Mutating a minibinder against adenosine 5'-phosphosulfate reductase

A tryptophan, the first of two side by side in a helix, stands out in an arginine-rich site on adenosine 5'-phosphosulfate reductase from Betaproteobacteria. A 72-residue minibinder was varied against this site. All structures and outcomes were computed, with none measured in the laboratory.

Target sequence: MPAPLAARWQALLADLARIADAHPDALLASSMGVEDTLLIHAVAQLPRPLEVFMLDTGRLHAETLAMVDVVRARYGIEVRVMHPDPEAVRAHVAAHGEFAFYESVELRKACCGIRKVEPLRRALAGHAAWITGQRREQSLTRAELSETEWDDTFGLRKFNPLASWTADEVWGVVRALDVPYNPLHDRGYPSIGCEPCTRAVRPGEDPRAGRWWWEQRDSRECGLHAGNLRAAGRPGVRPRDPLPADAAGPTATADTTATADTTAARAITDPLDPPRSTDTPNTPDTPNTTDTDITEASTS

Starting binder: MEDLSLEELAELIRRRFSSKGQFMYFFGRIPGPDAGLSYFSEEDKEFLEEMREAYERHGLRDLEERLEVFLR

The predicted pose of the binder on its target:
């Protein structure tokens, strides 16, 4: 491992050791994206173990769920798996349909409220701190992400020890230390969230394009939208730009923000994508493809 | 696969999916690998392959524009 990267790794271990000493009840949140398994590998090195938890939303890829067994086998860590209230899920689906999150941002936030925010609140209850794998590079709305902050939504300390890390640094350490990672990362998934809200990206496509892609379509300058009322000839009816360019694109696996999707990396291990009520509203001058509507949702 | 026009593809799509949500879920799988298909029936997987071939033939931009007309 190159000396600068080794220094970053040692600094991360020191940061996590300080967090564990100050907050022995801190929870490491994990979506089983590459940032999170890197943090699990780091936590496994500590003299004081930290509890790891995951939110199983009921809509995760099988590959993501299988990482629980991989982590147990590699590190002896039992990940606590939280589930949504099954009655709340059933009621939402009965009222709005199985795919309501494709219909509007409001319905997507409602789905995330039931499947992510409520279980996360239960997981964090009674704890003084939690740790996420969020990084500033993952979106423009995370450009001001602090390494340490107070989480107003859940009323506790939040640590983001990878906040300043680039995707290249994450993957550099992951490969050098043979850290296990979600195999979807090798199959065109730079960011991984709930299965219906995540797609693979094409060569040359923006690495963030695979999360809530239909919302990006609906909010593009050309006015494309799905599921809303459409009229032929409306201003802004535009297809999404295809990304057929294959030779000039960045690598789909290593240099992308594998948890760079706004809330996917956070959402598995974080509050709901809109539940960043402590976030300032996303301003028009932070146009990170709007896949980070977390900042838009917290005006209430 | 069959050399279907975009209009013929539109008709197949309208026959296959009973809701926009079902189609949006399916459409999100077209550009990617087979990973994450646990919710698909065998018939859906076959149709997905037909759509991937149509995607290759017509390009994404043309297909998306025509599909918007079809999702009304």
């Amino acid at each position: 491992m190159p000396a600068p990267l080794a220094a970053r790794w040692q600094a991360l271990l020191a940061d996590l050791a300080r967090i564990a000493d100050a907050h022995p009840d801190a929870l490491l949140a994990s979506s089983m994206g590459v940032e999170d398994t890197l943090l699990i590998h780091a936590v496994a090195q500590l003299p004081r173990p930290l509890e790891v938890f995951m939110l199983d939303t009921g809509r995760l890829h099988a590959e993501t769920l299988a990482m629980v067994d991989v982590v147990r086998a590699r590190y002896g860590i039992e990940v606590r798996v939280m589930h949504p209230d099954p009655e709340a899920v059933r009621a939402h689906v009965a009222a709005h349909g199985e795919f309501a999150f494709y219909e509007s941002v409001e319905l997507r936030k409602a789905c995330c409220g039931i499947r992510k925010v409520e279980p996360l609140r239960r997981a964090l209850a009674g704890h003084a701190a939690w740790i996420t794998g969020q990084r500033r590079e993952q979106s423009l709305t995370r450009a001001e992400l602090s390494e340490t902050e107070w989480d107003d939504t859940f009323g506790l300390r939040k640590f983001n020890p990878l906040a300043s890390w680039t995707a290249d640094e994450v993957w550099g350490v992951v490969r050098a230390l043979d850290v296990p990672y979600n195999p979807l990362h090798d199959r065109g998934y730079p960011s991984i969230g709930c299965e219906p809200c995540t797609r693979a990206v094409r060569p040359g496509e923006d690495p963030r394009a695979g999360r809530w892609w239909w919302e990006q379509r609906d909010s593009r300058e050309c006015g494309l939208h799905a599921g809303n009322l459409r009229a032929a000839g409306r201003p802004g009816v535009r297809p999404r730009d295809p990304l057929p360019a294959d030779a000039a694109g960045p690598t789909a696996t290593a240099d992308t923000t594998a948890t760079a999707d706004t809330t996917a990396a956070r959402a598995i291990t974080d509050p709901l994508d809109p539940p960043r009520s402590t976030d300032t509203p996303n301003t028009p001058d932070t146009p990170n493809t709007t896949d980070t509507d977390i900042t838009e949702a917290s005006t209430s | 696969m069959e050399d279907l026009s975009l209009e013929e593809l539109a008709e197949l799509i309208r026959r296959r999916f009973s809701s926009k949500g079902q189609f949006m879920y399916f459409f999100g799988r077209i550009p990617g690998p087979d990973a994450g298909l646990s919710y698909f029936s065998e018939e859906d997987k076959e149709f997905l392959e037909e759509m991937r071939e149509a995607y290759e033939r017509h390009g994404l931009r043309d297909l998306e524009e025509r599909l918007e007309v079809f999702l009304r």

Initially, the binder's second helix laid Gln22, Met24 and Tyr25 against the target's aromatic residues Phe99, Tyr102 and Trp214, while binder Tyr25 and Arg29 hydrogen-bonded to target Glu195. Each variant was compared with the parent sequence, the best design up to that point.

The first variant changed Gly32 to Asp and Glu64 to Asp. The loop glycine had grazed target Ala200, and the glutamate, in the fourth helix, had barely reached target Arg217. The pair was predicted to bind better and was carried forward. In a shifted pose, Asp32 formed a salt bridge with target Arg187 and a hydrogen bond with Tyr189, while Asp64 packed against Arg217 and made a backbone hydrogen bond to it. The carboxylate at 32 plausibly supplied partners that glycine could not, although neither mutation was tested alone.

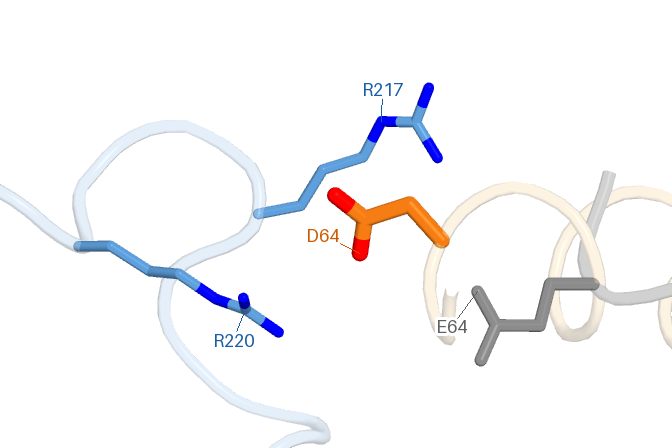
Glu64 to Asp beside target Arg217 and Arg220, with the old side chain gray, the new one orange and target residues blue. In every panel, a dashed line is a polar contact in that particular model; a bond that most other predictions lack is treated as absent in the text.

Next came Met24 to Trp, Arg29 to Tyr, Pro31 to Met and Gly36 to Arg. Met24 had rested on target Tyr102 and Trp214, and Arg29 had hydrogen-bonded to the backbone of Glu195 and Thr198. In the following loop, Pro31 had touched target Ala200 and Gly36 had brushed Glu195. The predicted loss was large, and no reliable pose emerged. Crowding or the removal of arginine's hydrogen bond donors may have contributed.

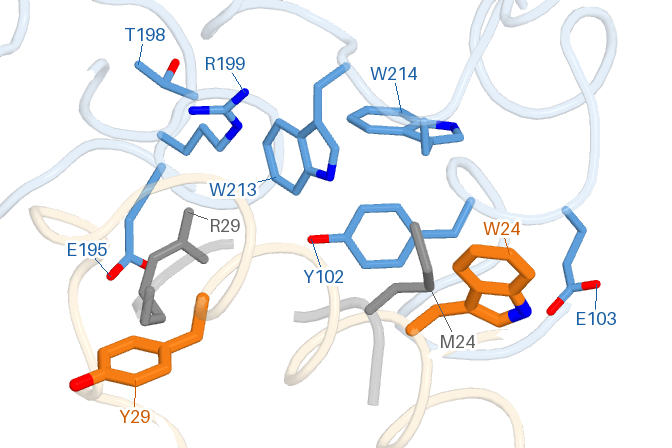
Met24 to Trp and Arg29 to Tyr, with target Tyr102, Glu195, Thr198 and Trp214.

Another variant combined Met24 to Ile, Pro31 to Leu, Asp32 to Asn and Glu68 to Arg. The first three positions had contacted the target's aromatics, Ala200 and the Arg187–Tyr189 pair respectively, while Glu68 had skimmed Arg217. It was predicted to bind worse. Ile24 added target Trp213 and Leu31 met Arg199, but neutral Asn32 kept the hydrogen bond without the salt bridge, and Arg68 placed positive charge near target Arg217 and Arg220. Poorer charge matching was a likely cause.

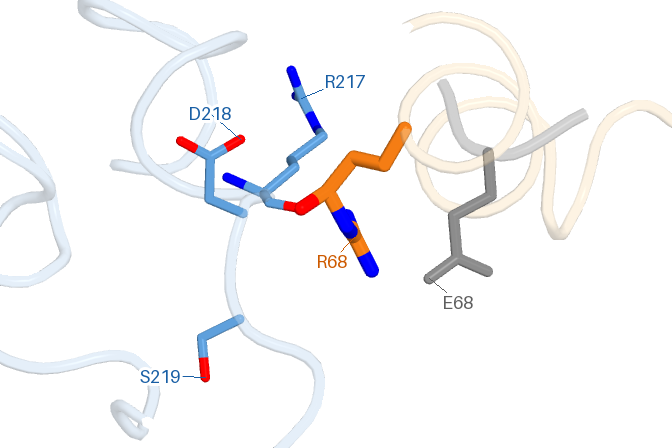
Glu68 to Arg near target Arg217, Asp218 and Ser219.

Arg29 to Tyr was then paired with Asp32 to Leu, replacing the binder's links to the target backbone and to Arg187 and Tyr189. Predicted binding fell sharply, with no dependable model of the complex. Leucine cannot form a salt bridge and tyrosine cannot reproduce arginine's array of donors, so two polar anchors were probably lost together.

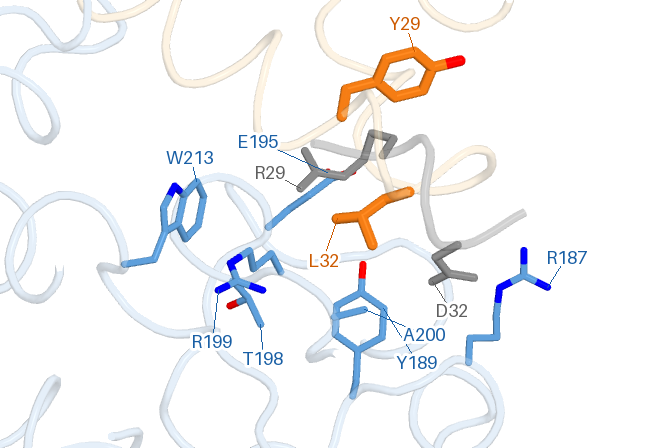
Asp32 to Leu and Arg29 to Tyr, with target Arg187, Tyr189, Glu195 and Thr198.

Pro31 to Asp and Leu63 to Phe followed. The proline had lain against target Ala200, and the leucine, in the fourth helix, had only grazed Arg199. A large predicted gain made this the parent sequence. The binder shifted, and Phe63 packed on target Arg199 and Trp213, while Asp31 made only glancing contacts. An aromatic face suits both a tryptophan ring and arginine's flat, charged tip, making Phe63 the likelier contributor, though Asp31 also added favorable charge.

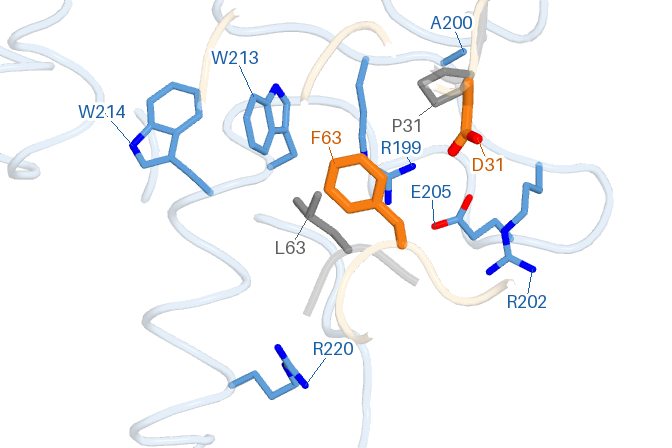
Leu63 to Phe and Pro31 to Asp, with target Arg199, Ala200, Arg202 and Trp213.

Met24, by now touching target Tyr102, Trp213 and Trp214, was changed to Leu, alongside Asp32 to Gly at the Arg187 salt bridge. The result was a predicted loss. Leu24 no longer reached Trp214, Gly32 gave up both polar bonds, and binder Gln22 left target Phe99. Either the shorter reach at 24 or the missing carboxylate could have been responsible.

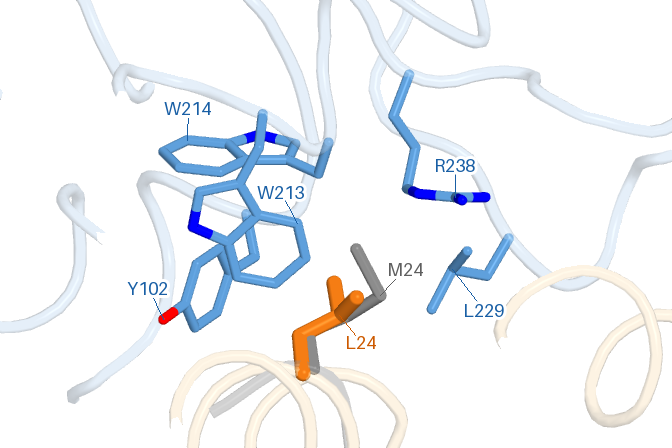
Met24 to Leu beside target Tyr102, Trp213 and Trp214.

The next variant carried Tyr25 to Trp, Asp32 to Tyr, Asp62 to Ser and Glu68 to Arg. Tyr25 had nestled among target Phe99, Tyr102 and Pro196 while hydrogen-bonding to Glu195, and Asp32 had held Arg187. Asp62 had scarcely touched target Arg202, and Glu68 had lacked a steady partner. This combination was predicted to bind far worse and could not be placed with confidence. It removed tyrosine's hydroxyl at 25 and three acids facing a basic surface, any of which might have mattered.

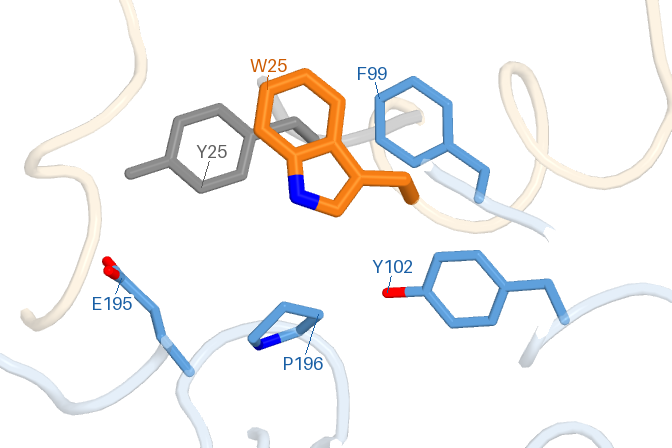
Tyr25 to Trp among target Phe99, Tyr102, Glu195 and Pro196.

Phe63 to Ile and Asp64 to Tyr altered neighbors in the fourth helix. The ring had packed on target Arg199 and Trp213, and the aspartate had touched Arg220 and formed a salt bridge with Arg240. A large predicted loss followed, without a trustworthy pose. Giving up a flat ring and an adjacent charge pair may have unseated this helix.

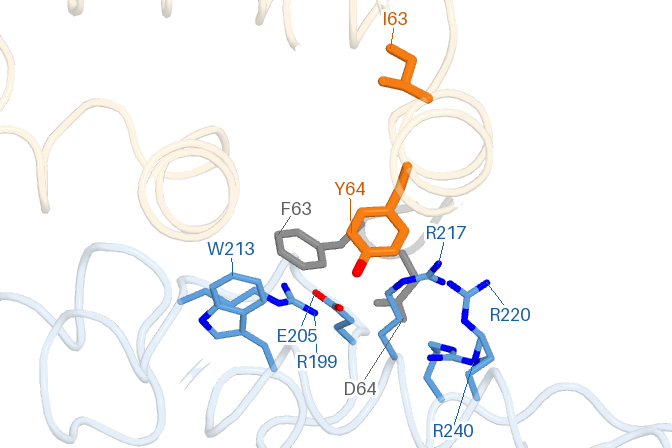
Asp64 to Tyr and Phe63 to Ile, with target Arg199, Trp213, Arg220 and Arg240.

Gln22 to His replaced a residue packed on target Phe99, and Asp62 to Glu lengthened a loop residue at the edge of Arg202. The variant was predicted to bind worse. His22 barely met Phe99, Glu62 approached the like charge of target Glu205, and binder Phe63 slipped off Arg199. Repulsion from the longer acid could have displaced the binder.

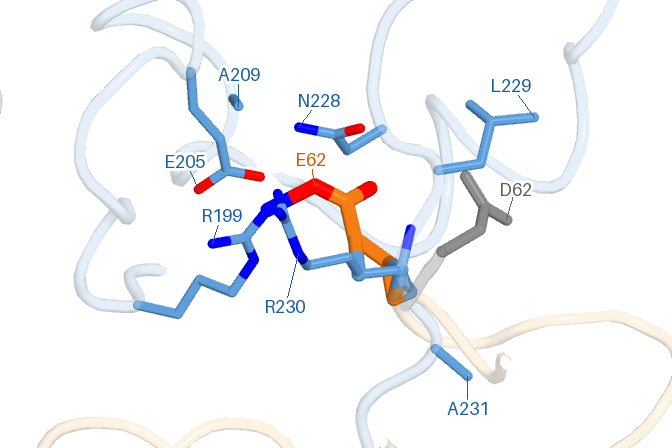
Asp62 to Glu near target Arg199 and Glu205.

Phe63 to Leu and Asp64 to Glu restored two starting residues, in place of the ring on target Trp213 and Arg199 and the acid by Arg220 and Arg240. Predicted binding declined. Leu63 found no steady partner, and Glu64 lost the salt bridge, merely brushing target Arg217, Leu224 and His225. Retaining hydrophobicity and charge was apparently insufficient without the matching shapes.

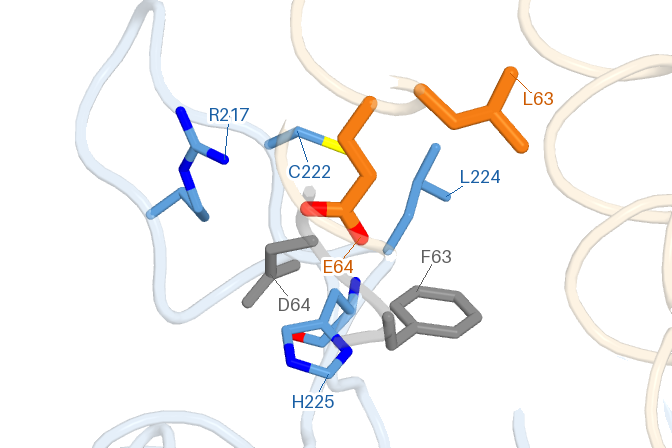
Asp64 to Glu and Phe63 to Leu, with target Arg217, Leu224 and His225.

Four loop mutations came together in Ser18 to Pro, Leu37 to Ala, Tyr39 to Glu and Arg61 to Asp. Ser18 and Leu37 had made no lasting contact, Tyr39 had hydrogen-bonded to target Glu195, and Arg61 had grazed Arg202. They gave a predicted gain and were kept. Asp61 made a backbone hydrogen bond to Arg202, Ala37 brushed Glu195, and Pro18 and Glu39 had no steady partners. Reversing the charge beside an arginine may have outweighed the lost tyrosine bond, though its share was not isolated.

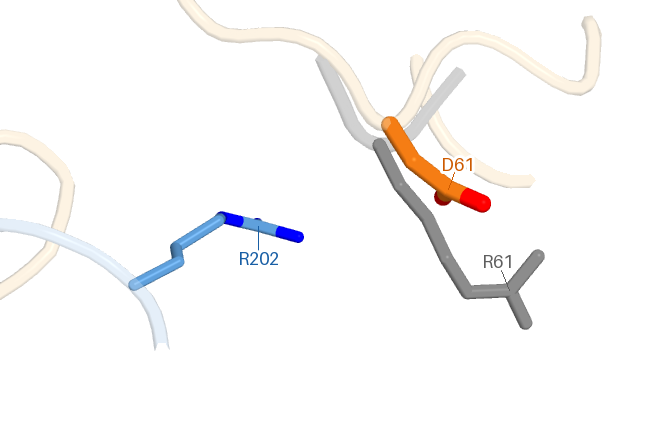
Arg61 to Asp beside target Arg202.

Gly21 to Ala, Met24 to Ile, Phe63 to Pro and Glu68 to Arg were tried next. Gly21 had skimmed target Phe99, Tyr102 and Glu103, Met24 and Phe63 had shared Trp213, and Glu68 had formed a salt bridge with Arg217. The prediction was for weaker binding. Ala21 packed on Phe99 as binder Tyr25 left it, and Ile24 kept methionine's partners. Pro63 touched target Arg199, Arg202 and Glu205 but lost Trp213, while Arg68 faced Arg217 with like charge. These last two changes offered the likeliest explanation.

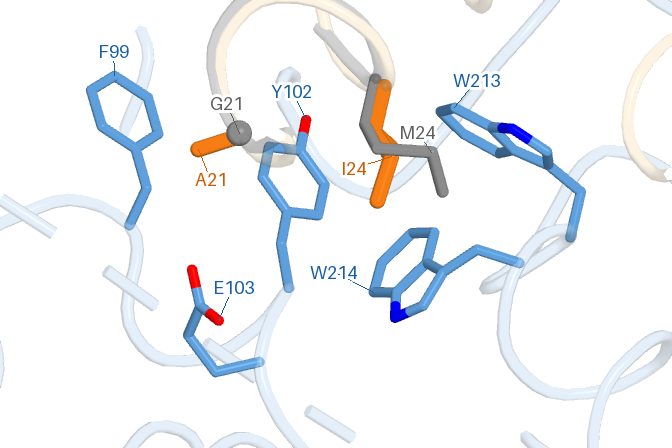
Met24 to Ile and Gly21 to Ala, with target Phe99, Tyr102, Trp213 and Trp214.

Ile13 to Val and Met51 to Phe changed residues in the first and third helices, neither in steady contact with the target. The predicted loss was large. The new residues also stayed off the interface, yet the pose moved, separating binder Asp64 from target Arg220 and binder Leu67 from Arg217. Direct contacts did not explain this, but altered packing within the binder might have.

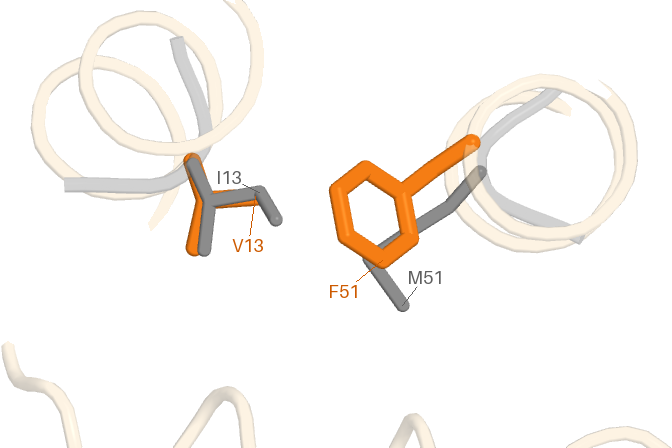
Ile13 to Val and Met51 to Phe, with no target residue close enough to draw.

Ile13 to Val was also paired with Asp34 to Glu, at a loop position barely touching target Arg187. Predicted binding was essentially unchanged. Val13 remained off the interface and Glu34 stayed peripheral. Tolerance of valine here pointed to Phe51 as the probable source of the preceding loss.

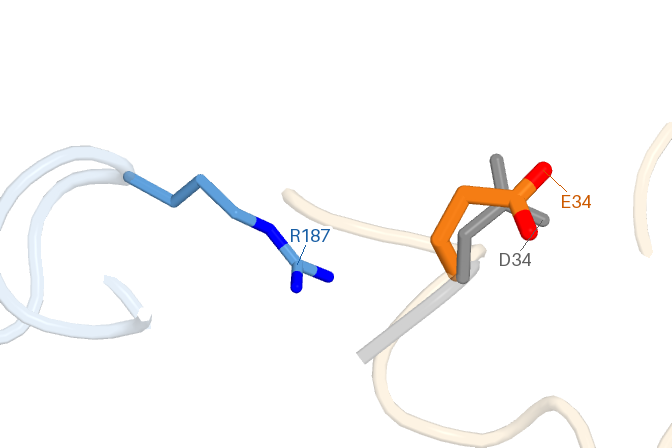
Asp34 to Glu near target Arg187.

Gln22 to Ser shortened the residue resting on target Phe99, while Phe40 to Leu changed a loop residue without a steady partner. The variant was predicted to bind about as well as the parent sequence. Ser22 only grazed Phe99 and Leu40 gained nothing, suggesting that glutamine's packing contributed little.

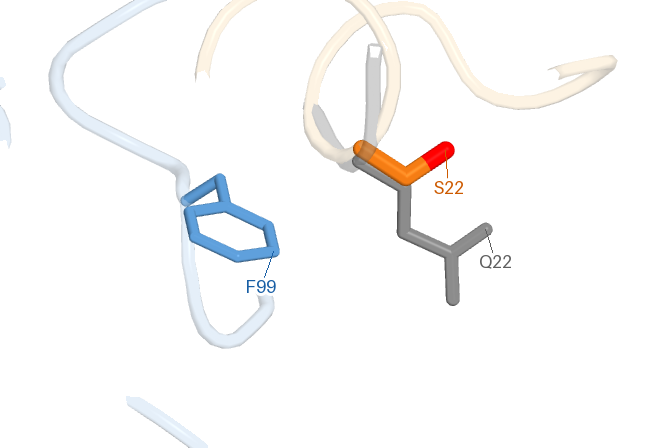
Gln22 to Ser beside target Phe99.

Asp34 to Glu and Phe40 to Leu were then combined, the former on the fringe of target Arg187 and the latter off the interface. There was no appreciable predicted change. Glu34 brushed target Glu63 and Arg187, Leu40 found no partner, and binder Leu71 lost contact with Arg217. Both mutated positions seemed tolerant of conservative replacement.

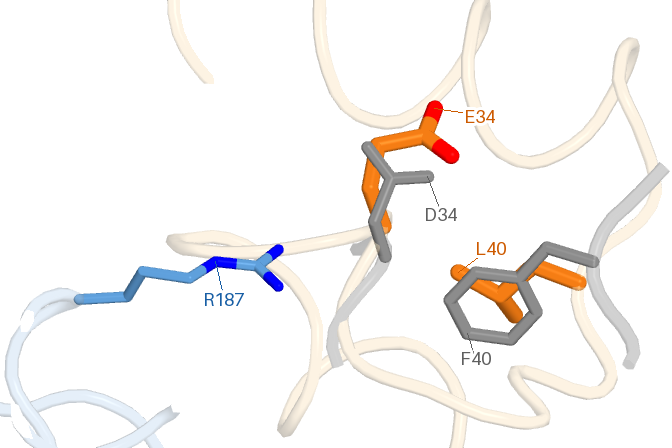
Asp34 to Glu and Phe40 to Leu, with target Arg187.

The best design overall carried Ser18 to Pro, Pro31 to Asp, Gly32 to Asp, Leu37 to Ala, Tyr39 to Glu, Arg61 to Asp, Leu63 to Phe and Glu64 to Asp. It had a confidently modelled interface and was predicted to bind far better than the start.

Final binder: MEDLSLEELAELIRRRFPSKGQFMYFFGRIDDPDAGASEFSEEDKEFLEEMREAYERHGLDDFDERLEVFLR

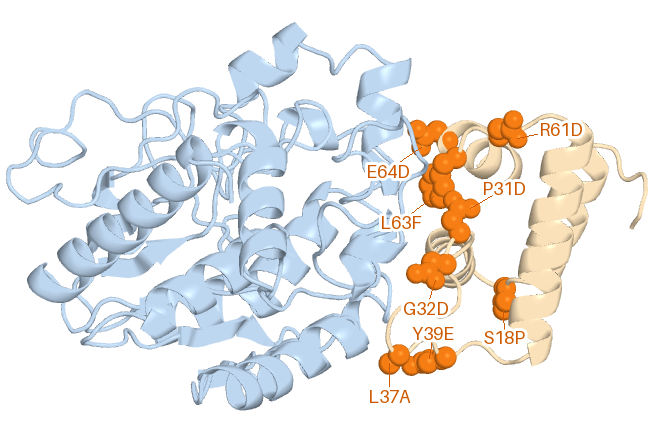
The final complex, with the target pale blue, the binder pale orange and side chains that differ from the start as orange spheres.

The predictions favored a binder that covered the target's aromatic residues and met its arginines with acids. The nonpolar contacts came from binder Phe63 on target Trp213 and Arg199, supported by Leu67, and from a long, flexible Met24 across target Tyr102, Trp213 and Trp214. Binder Tyr25 packed on target Phe99 and Pro196 and, with Arg29, donated hydrogen bonds to Glu195. Aspartates suited binder position 32 by target Arg187 and Tyr189, positions 31 and 61 by Arg202, and positions 62 and 64 by Arg220, with binder Glu68 pairing with Arg217.

Since mutations came in groups, these preferences remained inferences. The predictions argued against removing the acid at binder position 32, the ring at 63 or the arginine at 29. They also disfavored positive charge at 68, longer acids at 62 and 64, and a bulky ring at 51, even though that position lay away from the target.